Scientist: One glutamate stands out at this site, in a loop of a pimeloyl-ACP methyl ester carboxylesterase from Ekhidna. The target sequence is: MRLVCLHGNSSSPAVFNDLRDVFEDVHTITFPGHGGDFSSNPESDYSLDELRAFAIRHIPQDEPFLLIGNSLGGHIAIEVTPQLKNCVGLVFFASPPLKRPLNIEEAFMPTDILGIFLEADYTQEVIENAMKEIAVNEKVWPLLLSDFKNTDPKFREILGKSILNGELMDEIKILEKLSVPAYVIHGKQDPTPNIDYIKKLKGINKIFQIDQCGHYASIEAPKKFNDIIKQIIQEVEND

The starting nanobody is: QVQLVESGGGLVQPGRSLRLSCAASGYTFPPLIMAWYRQAPGKQRELVASIFFYGGTDYADSVKGRFTISRDNGKNTVYLQMNSLKPEDTAVYYCNVNLSDYWGQGTQVTVSS

This is the structural model for those sequences.
Amino acid sequence: MRLVCLHGNSSSPAVFNDLRDVFEDVHTITFPGHGGDFSSNPESDYSLDELRAFAIRHIPQDEPFLLIGNSLGGHIAIEVTPQLKNCVGLVFFASPPLKRPLNIEEAFMPTDILGIFLEADYTQEVIENAMKEIAVNEKVWPLLLSDFKNTDPKFREILGKSILNGELMDEIKILEKLSVPAYVIHGKQDPTPNIDYIKKLKGINKIFQIDQCGHYASIEAPKKFNDIIKQIIQEVEND
Amino acid sequence: QVQLVESGGGLVQPGRSLRLSCAASGYTFPPLIMAWYRQAPGKQRELVASIFFYGGTDYADSVKGRFTISRDNGKNTVYLQMNSLKPEDTAVYYCNVNLSDYWGQGTQVTVSS
């Protein structure tokens, strides 16, 4: 089974490194402005409309694949799945599906961490404290901090404006109409998604929860995460 | 209980200035985004300006260069400095927190000769 992976805001493909150690056919997409990309034009390349188009262009769709998205990558994955050829299933984690009109307080838990991912300028201390709150497994903190610093700060600024301008699609309506199964993986200690909200949604086939795991389940709890992916592959192949 | 209290509106002549304020209380969710909207008679409510917790701002094209949004995080209060007011700025002005469904009563701004 081909796996195609979309990273989150101010993150990188490195959050899927432990997935690559177990699965042989893994493709990752690096969004504009991430992983040290300084060649992108912020005003044209960082909008939500362009991020969706970028994903559609760069996802290898020539054979059956499972689409896996983390956080912002999960939102983009939901929104583009109806346009993808050969997608056989959708997996997202740390990405509470959003409706129109957007209500932040409905989909998310009360936390100030979300604001850090929507603005350009922060002190080093603010960034460090956010990474320690968003991920339980301290071994991943150096990677999260490095990825955040290697992201163009204008990406977060433009993303925040895109959200306020209503550029997110109605992901709940999309999930209700998907022709492929959708799966959620939830770190129980992730401070951001409202799991009770997610449990009430239609169009989600199964929700998997991982103890002692935060926002980046793929690297915080790689054995449990990878075992869940193996189970999902079996479910989509047996139907 | 969530409360939004807008103040600072009034009747002014074109070219004059007003400063609006909105105090937000009763929130358990941090006020990550604070915004000003306005609604003229017979029109839909429209976004005027927004400000994020760490100071990032955005403005509607019709008010850029004339209006300035600011916030005091210690008081959970958002402000709108409105300079060079025009008759088309006439509306009831509302603040909003976190793109929520909570709305105060608003404050009337009337710009007329």

How does it meet that glutamate?

Colleague: Its CDR2 backbone, from F53 to G56, hydrogen-bonds to the target's E119. Every structure and outcome here is a computed prediction, with no binding measurements behind it. Numbering is sequential along each chain; among the residues we discuss, those up to 100 are the nanobody's and higher ones are the target's.

Scientist: What does Y54→P do in CDR2? The tyrosine lies against I116, E119, Y122 and V126.

Colleague: It is predicted to weaken binding greatly. The pose shifts, and proline only grazes the target. Lacking a backbone NH, it probably cannot maintain the hydrogen bond to E119.

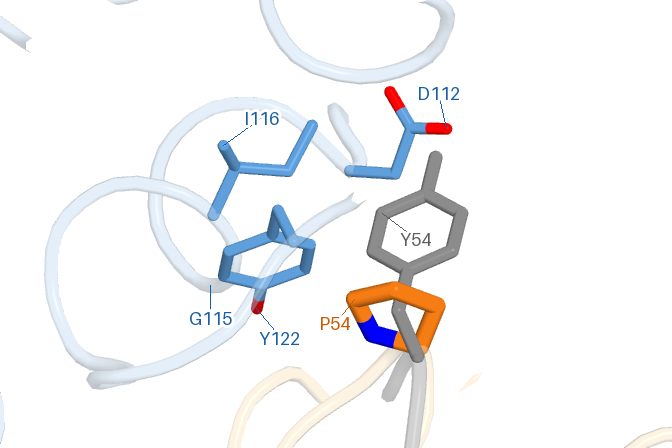
Y54→P near target D112, G115, I116 and Y122, with the old side chain gray, the new one orange and target residues blue. The close-ups each come from a single predicted structure, whose polar contacts are dashed; the discussion ignores those that don't recur across predictions.

Scientist: And I33→K in CDR1, where isoleucine touches L164?

Colleague: The calculation strongly disfavors it and finds no reliable pose. A charge against that helical leucine would likely be costly to bury.

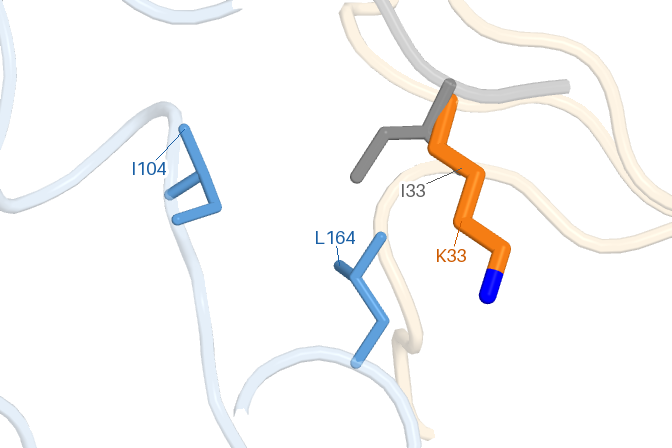
I33→K with target I104 and L164.

Scientist: What about Y54→D, replacing the ring beside E119 and Y122?

Colleague: Affinity is expected to drop sharply, and the complex has no dependable placement. Aspartate may be repelled by the acidic E119 and D121.

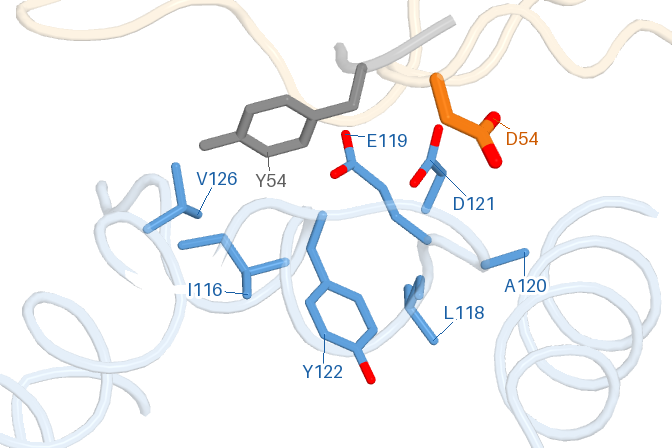
Y54→D with target E119, D121 and Y122.

Scientist: Next is F52→L/Y54→Q, on either side of F53. F52 contacts L118, E119, G160 and L164.

Colleague: This pair is predicted to strengthen binding and becomes the parent sequence. L52 stays against E119, G160 and L164, while Q54 keeps the backbone bond and touches Y122. Elsewhere, N98 gains a backbone-to-backbone bond with I104. Smaller, uncharged side chains may let the loop settle better, though neither change can claim the credit alone.

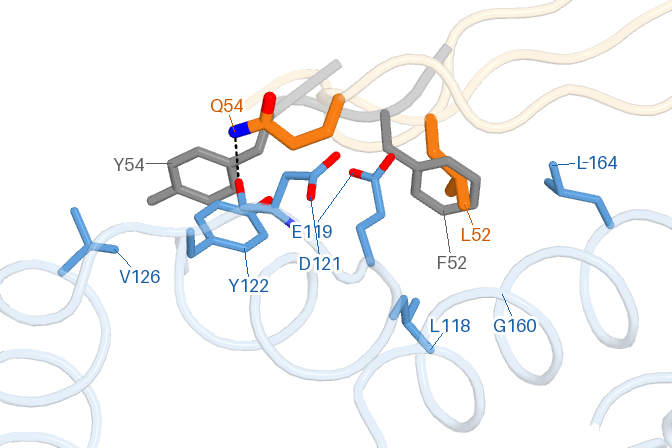
F52→L/Y54→Q with target L118, E119, Y122, G160 and L164.

Scientist: How does G56→N/N98→D fare? G56 bonds to E119, and N98, in CDR3, bonds to I104 and E105.

Colleague: It is predicted to bind far more weakly, with no trustworthy pose. Placing aspartate beside E105 plausibly causes repulsion, but N56 could also contribute.

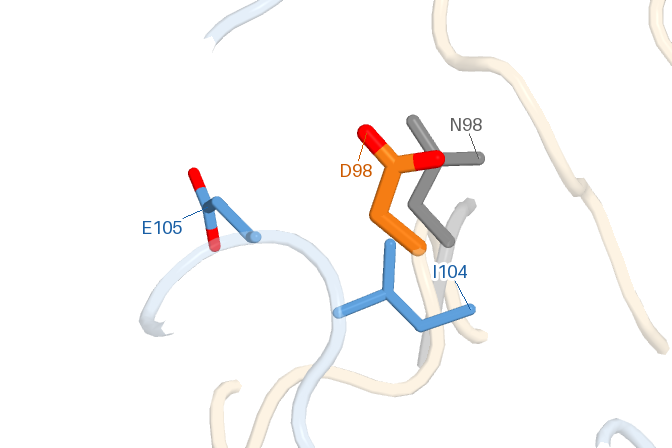
N98→D with target I104 and E105.

Scientist: And P30→I/L52→F? P30 rests on P110, T111 and D112, and L52 on E119, G160 and L164.

Colleague: A large reduction in affinity is expected. F52 reaches L118 again, but I30 retains only D112, and F29 leaves I104 and F108. Proline may have been holding CDR1 in shape, although the two effects are mixed.

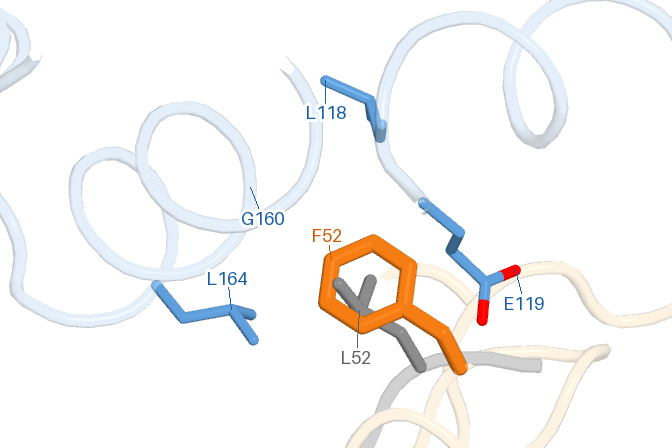
L52→F with target L118, E119, G160 and L164.

Scientist: What happens with F29→R/L99→I? F29 spans I104, E105 and F108 through P110, while L99 touches L102.

Colleague: The calculation heavily disfavors the pair. R29 forms a salt bridge with D112 and I99 adds I104 and L164, but P30 loses T111 and D112. An exposed salt bridge may be a poor trade for the ring's broad contact.

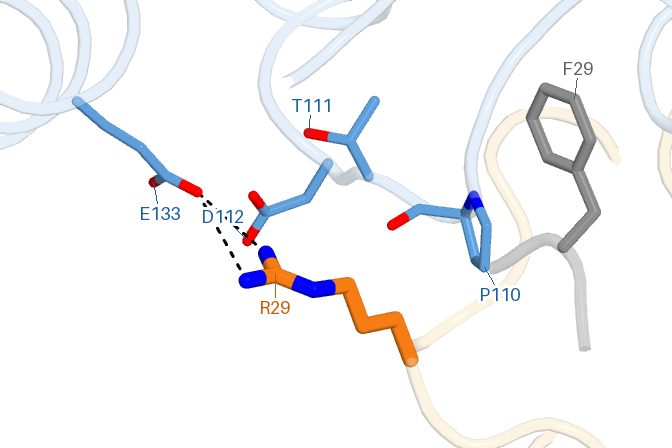
F29→R with target P110, T111, D112 and E133.

Scientist: Another trial at that ring is F29→I/S50→V. The serine, in CDR2, touches L164.

Colleague: It is predicted to weaken binding. V50 still meets L164, but I29 moves to P110, T111 and D112, and P30 loses the latter two. Isoleucine may displace its neighbor, though valine's part is unresolved.

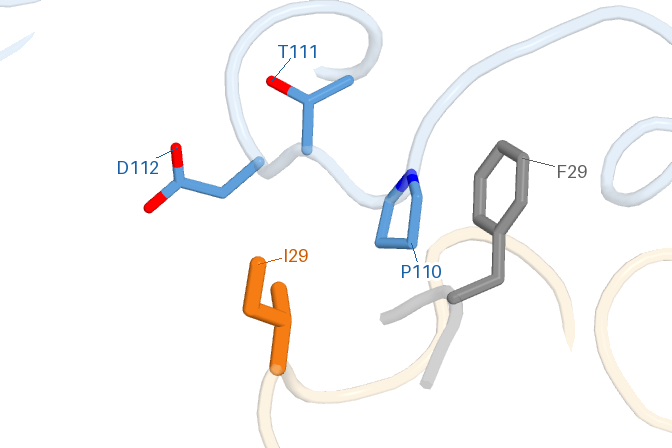
F29→I with target P110, T111 and D112.

Scientist: What does P30→Y do alone, at the contact with P110 through D112?

Colleague: Binding is predicted to be much weaker. Y30 touches only D112, F29 leaves I104 and F108, and F53 loses its bond to E119. The resemblance to the isoleucine variant suggests that compact, rigid proline helps seat CDR1.

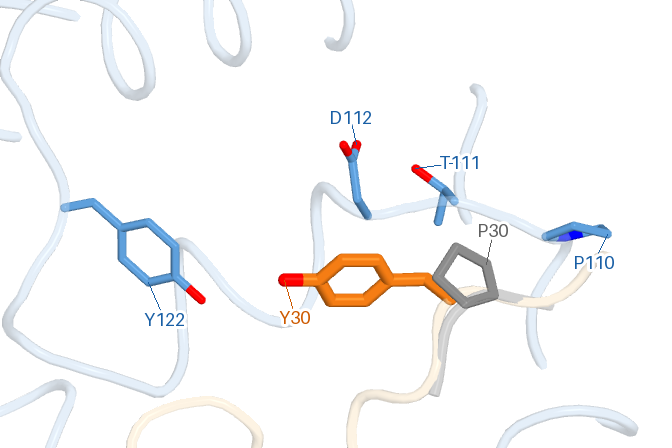
P30→Y with target P110, T111, D112 and Y122.

Scientist: And T57→W/N98→K? T57 only brushes K161 and L164, while N98 bonds to I104 and E105.

Colleague: This is expected to reduce affinity greatly, and no credible pose emerges. Lysine might seem suited to E105, but it may not fit where asparagine does, or tryptophan may be too bulky.

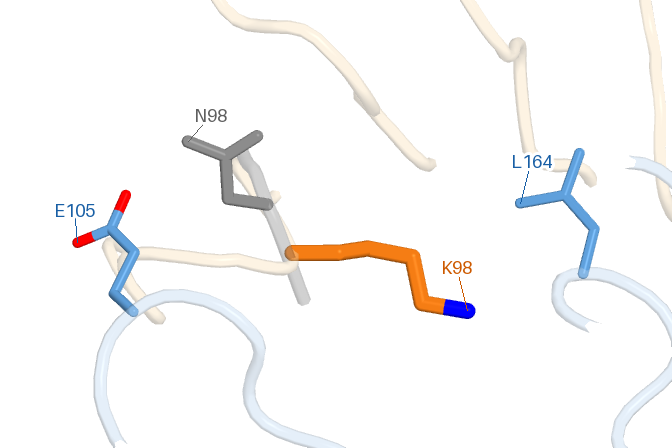
N98→K, laid onto the parent's pose, with target E105 and L164.

Scientist: How about T57→L/V97→L? Both sit at the fringe, T57 near K161 and L164, and V97 near E105.

Colleague: They are strongly disfavored by the calculation. Both leucines remain peripheral, and F29 slides from I104, E105 and F108 toward T111 and D112. The contacts offer no clear explanation for so large an effect.

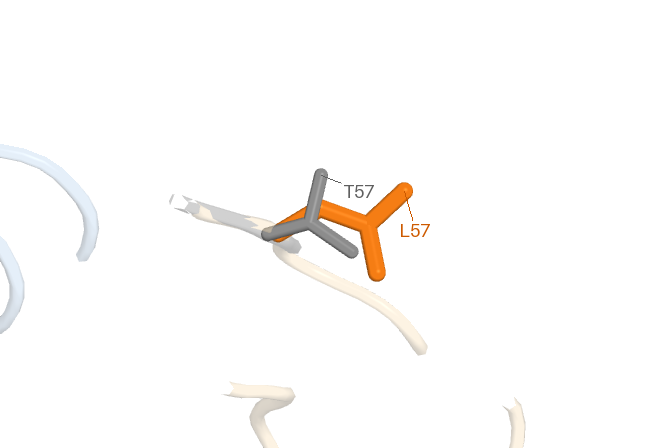
T57→L, with no target residue close enough to be drawn.

Scientist: Next is Q54→L/D58→Y in CDR2. Q54 meets E119 and Y122, and D58 meets L164 and N165.

Colleague: This design is predicted to bind more tightly and becomes the parent sequence. L54 keeps the backbone bond and adds D121, while Y58 lies against L164 and N165. Less polar side chains probably suit Y122 and L164, though the credit cannot be divided. F29 makes the same slide as before, so that movement need not be harmful.

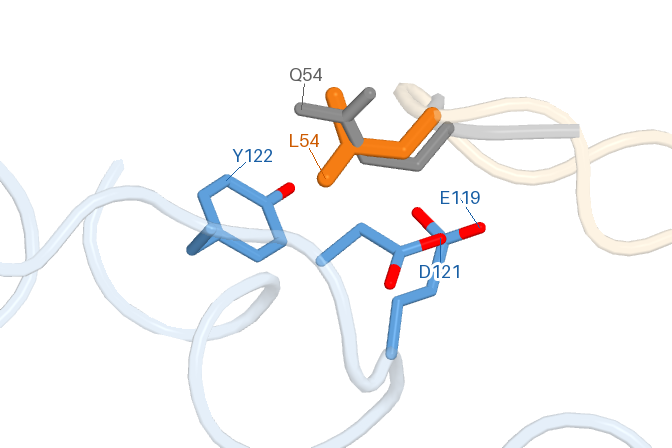
Q54→L with target E119, D121 and Y122.

Scientist: What of L32→V/L52→F? Both leucines now touch L118, and L52 also meets E119, G160 and L164.

Colleague: The pair is predicted to weaken binding considerably. The pose shifts, V32 meets L114, F52 lacks the G160 contact, and F53 loses E119 and Y122. The ring may crowd this spot, but its return is never tested alone.

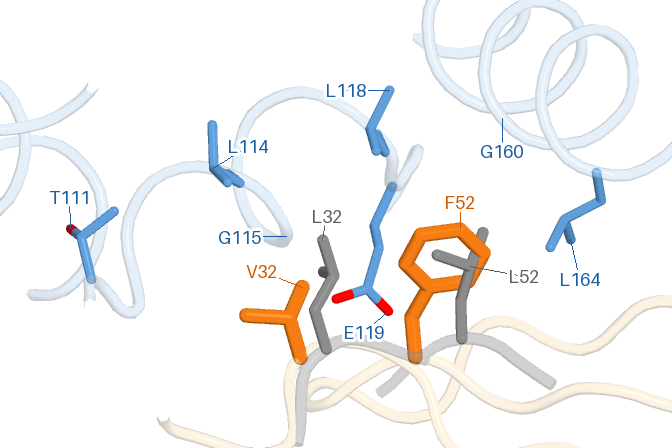
L32→V/L52→F with target L114, L118, E119, G160 and L164.

Scientist: And G56→T? The glycine offers just its backbone bond to E119.

Colleague: It is expected to enhance affinity, and it joins the parent sequence. T56 preserves that bond, adds another to E119 through its side chain, and touches K161. A short hydroxyl-bearing residue seems well placed to complete the cradle around the glutamate.

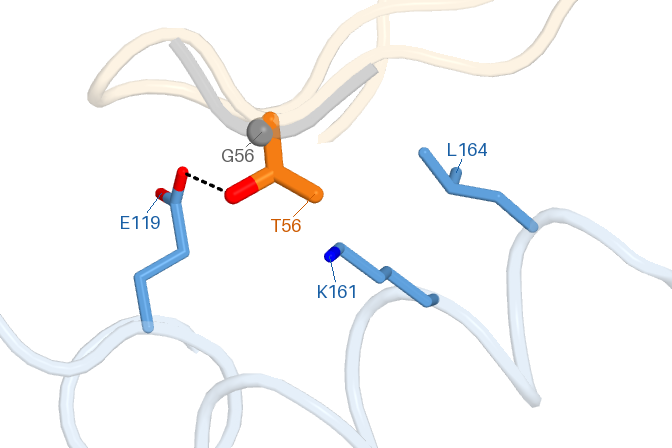
G56→T with target E119, K161 and L164.

Scientist: What does L52→T/N98→L do? L52 sits among L118, E119, G160 and L164, and N98 bonds to I104 and E105.

Colleague: The result is predicted to bind far more weakly. T52 hydrogen-bonds to E119 but gives up the leucines, while L98 moves to I163 and L164 in a shifted pose. Losing both a nonpolar contact and the asparagine's bonds probably outweighs the gain.

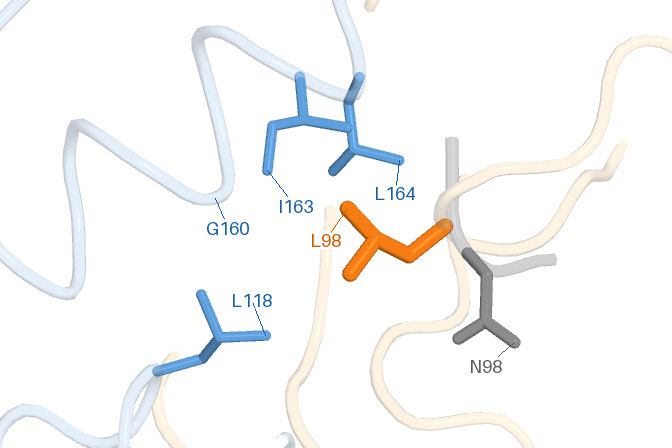
N98→L with target L118, G160, I163 and L164.

Scientist: And L52→H/N98→L, replacing those same two residues?

Colleague: The calculation disfavors this strongly too. The pose shifts, H52 bonds to Y122 and the backbone of G115, and L98 again moves toward L164. F53 and L54 lose their bonds to E119. New polar contacts apparently cannot make up for the disruption, though the shared N98→L obscures the role of position 52.

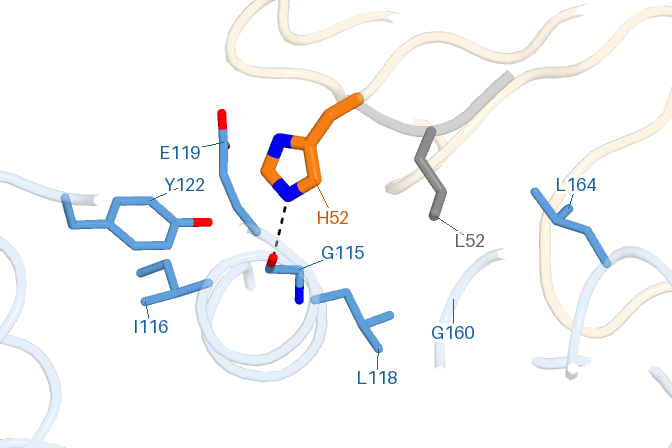
L52→H with target G115, L118, E119, Y122 and L164.

Scientist: How does F29→N/S100→H fare? F29 now covers P110, T111 and D112, and S100, in CDR3, touches E105.

Colleague: It is expected to reduce affinity. N29 keeps only T111, while H100 still touches E105 and Y27 gains a hydrogen bond there. The smaller footprint at 29 is a plausible cause, though it is not isolated.

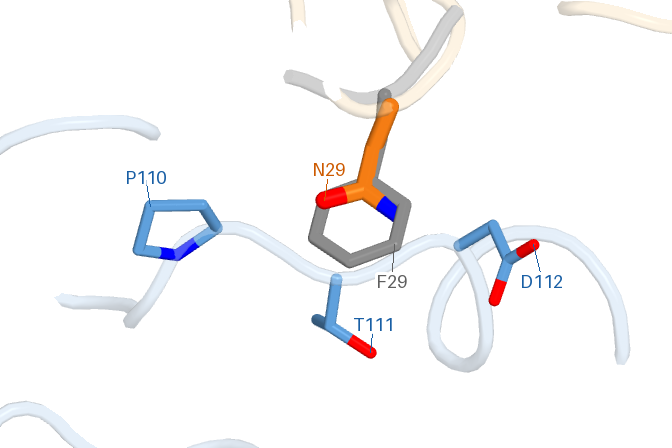
F29→N with target P110, T111 and D112.

Scientist: Which design comes out best overall?

Colleague: The one carrying F52→L/Y54→L/G56→T/D58→Y. It is predicted to bind much more tightly than the start, with a confidently modelled interface. Its sequence is: QVQLVESGGGLVQPGRSLRLSCAASGYTFPPLIMAWYRQAPGKQRELVASILFLGTTYYADSVKGRFTISRDNGKNTVYLQMNSLKPEDTAVYYCNVNLSDYWGQGTQVTVSS

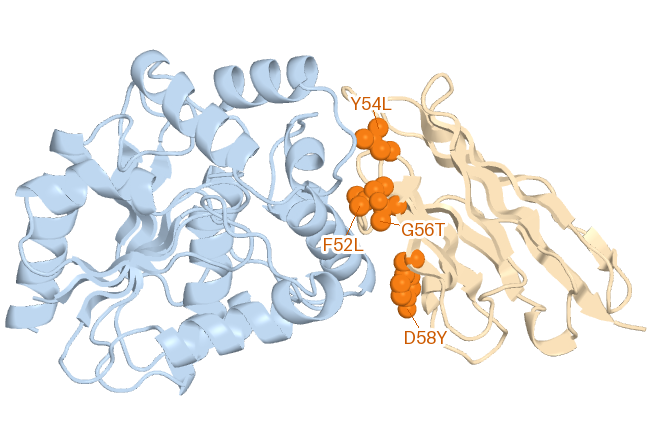
The final complex, with the target pale blue, the nanobody pale orange and side chains that differ from the start as orange spheres.

Scientist: So what does this target want from a binder?

Colleague: The predictions favor a CDR2 backbone that wraps the target's E119 from 53 to 56, with threonine at 56 adding a side-chain bond. At 54 they favor an uncharged residue with a backbone NH, such as leucine beside Y122. Around the target's L118 and L164 they favor nonpolar surfaces, supplied by L52, I33 and Y58. CDR1 does best with F29 and P30 facing the loop from P110 to D112, and CDR3 with a neutral N98 bonding to I104 and E105.

The clearest things to avoid are proline or aspartate at 54, lysine at 33 and tyrosine at 30. Replacing F29 or N98, or moving away from leucine at 52, is also disfavored, though that evidence comes only from paired changes.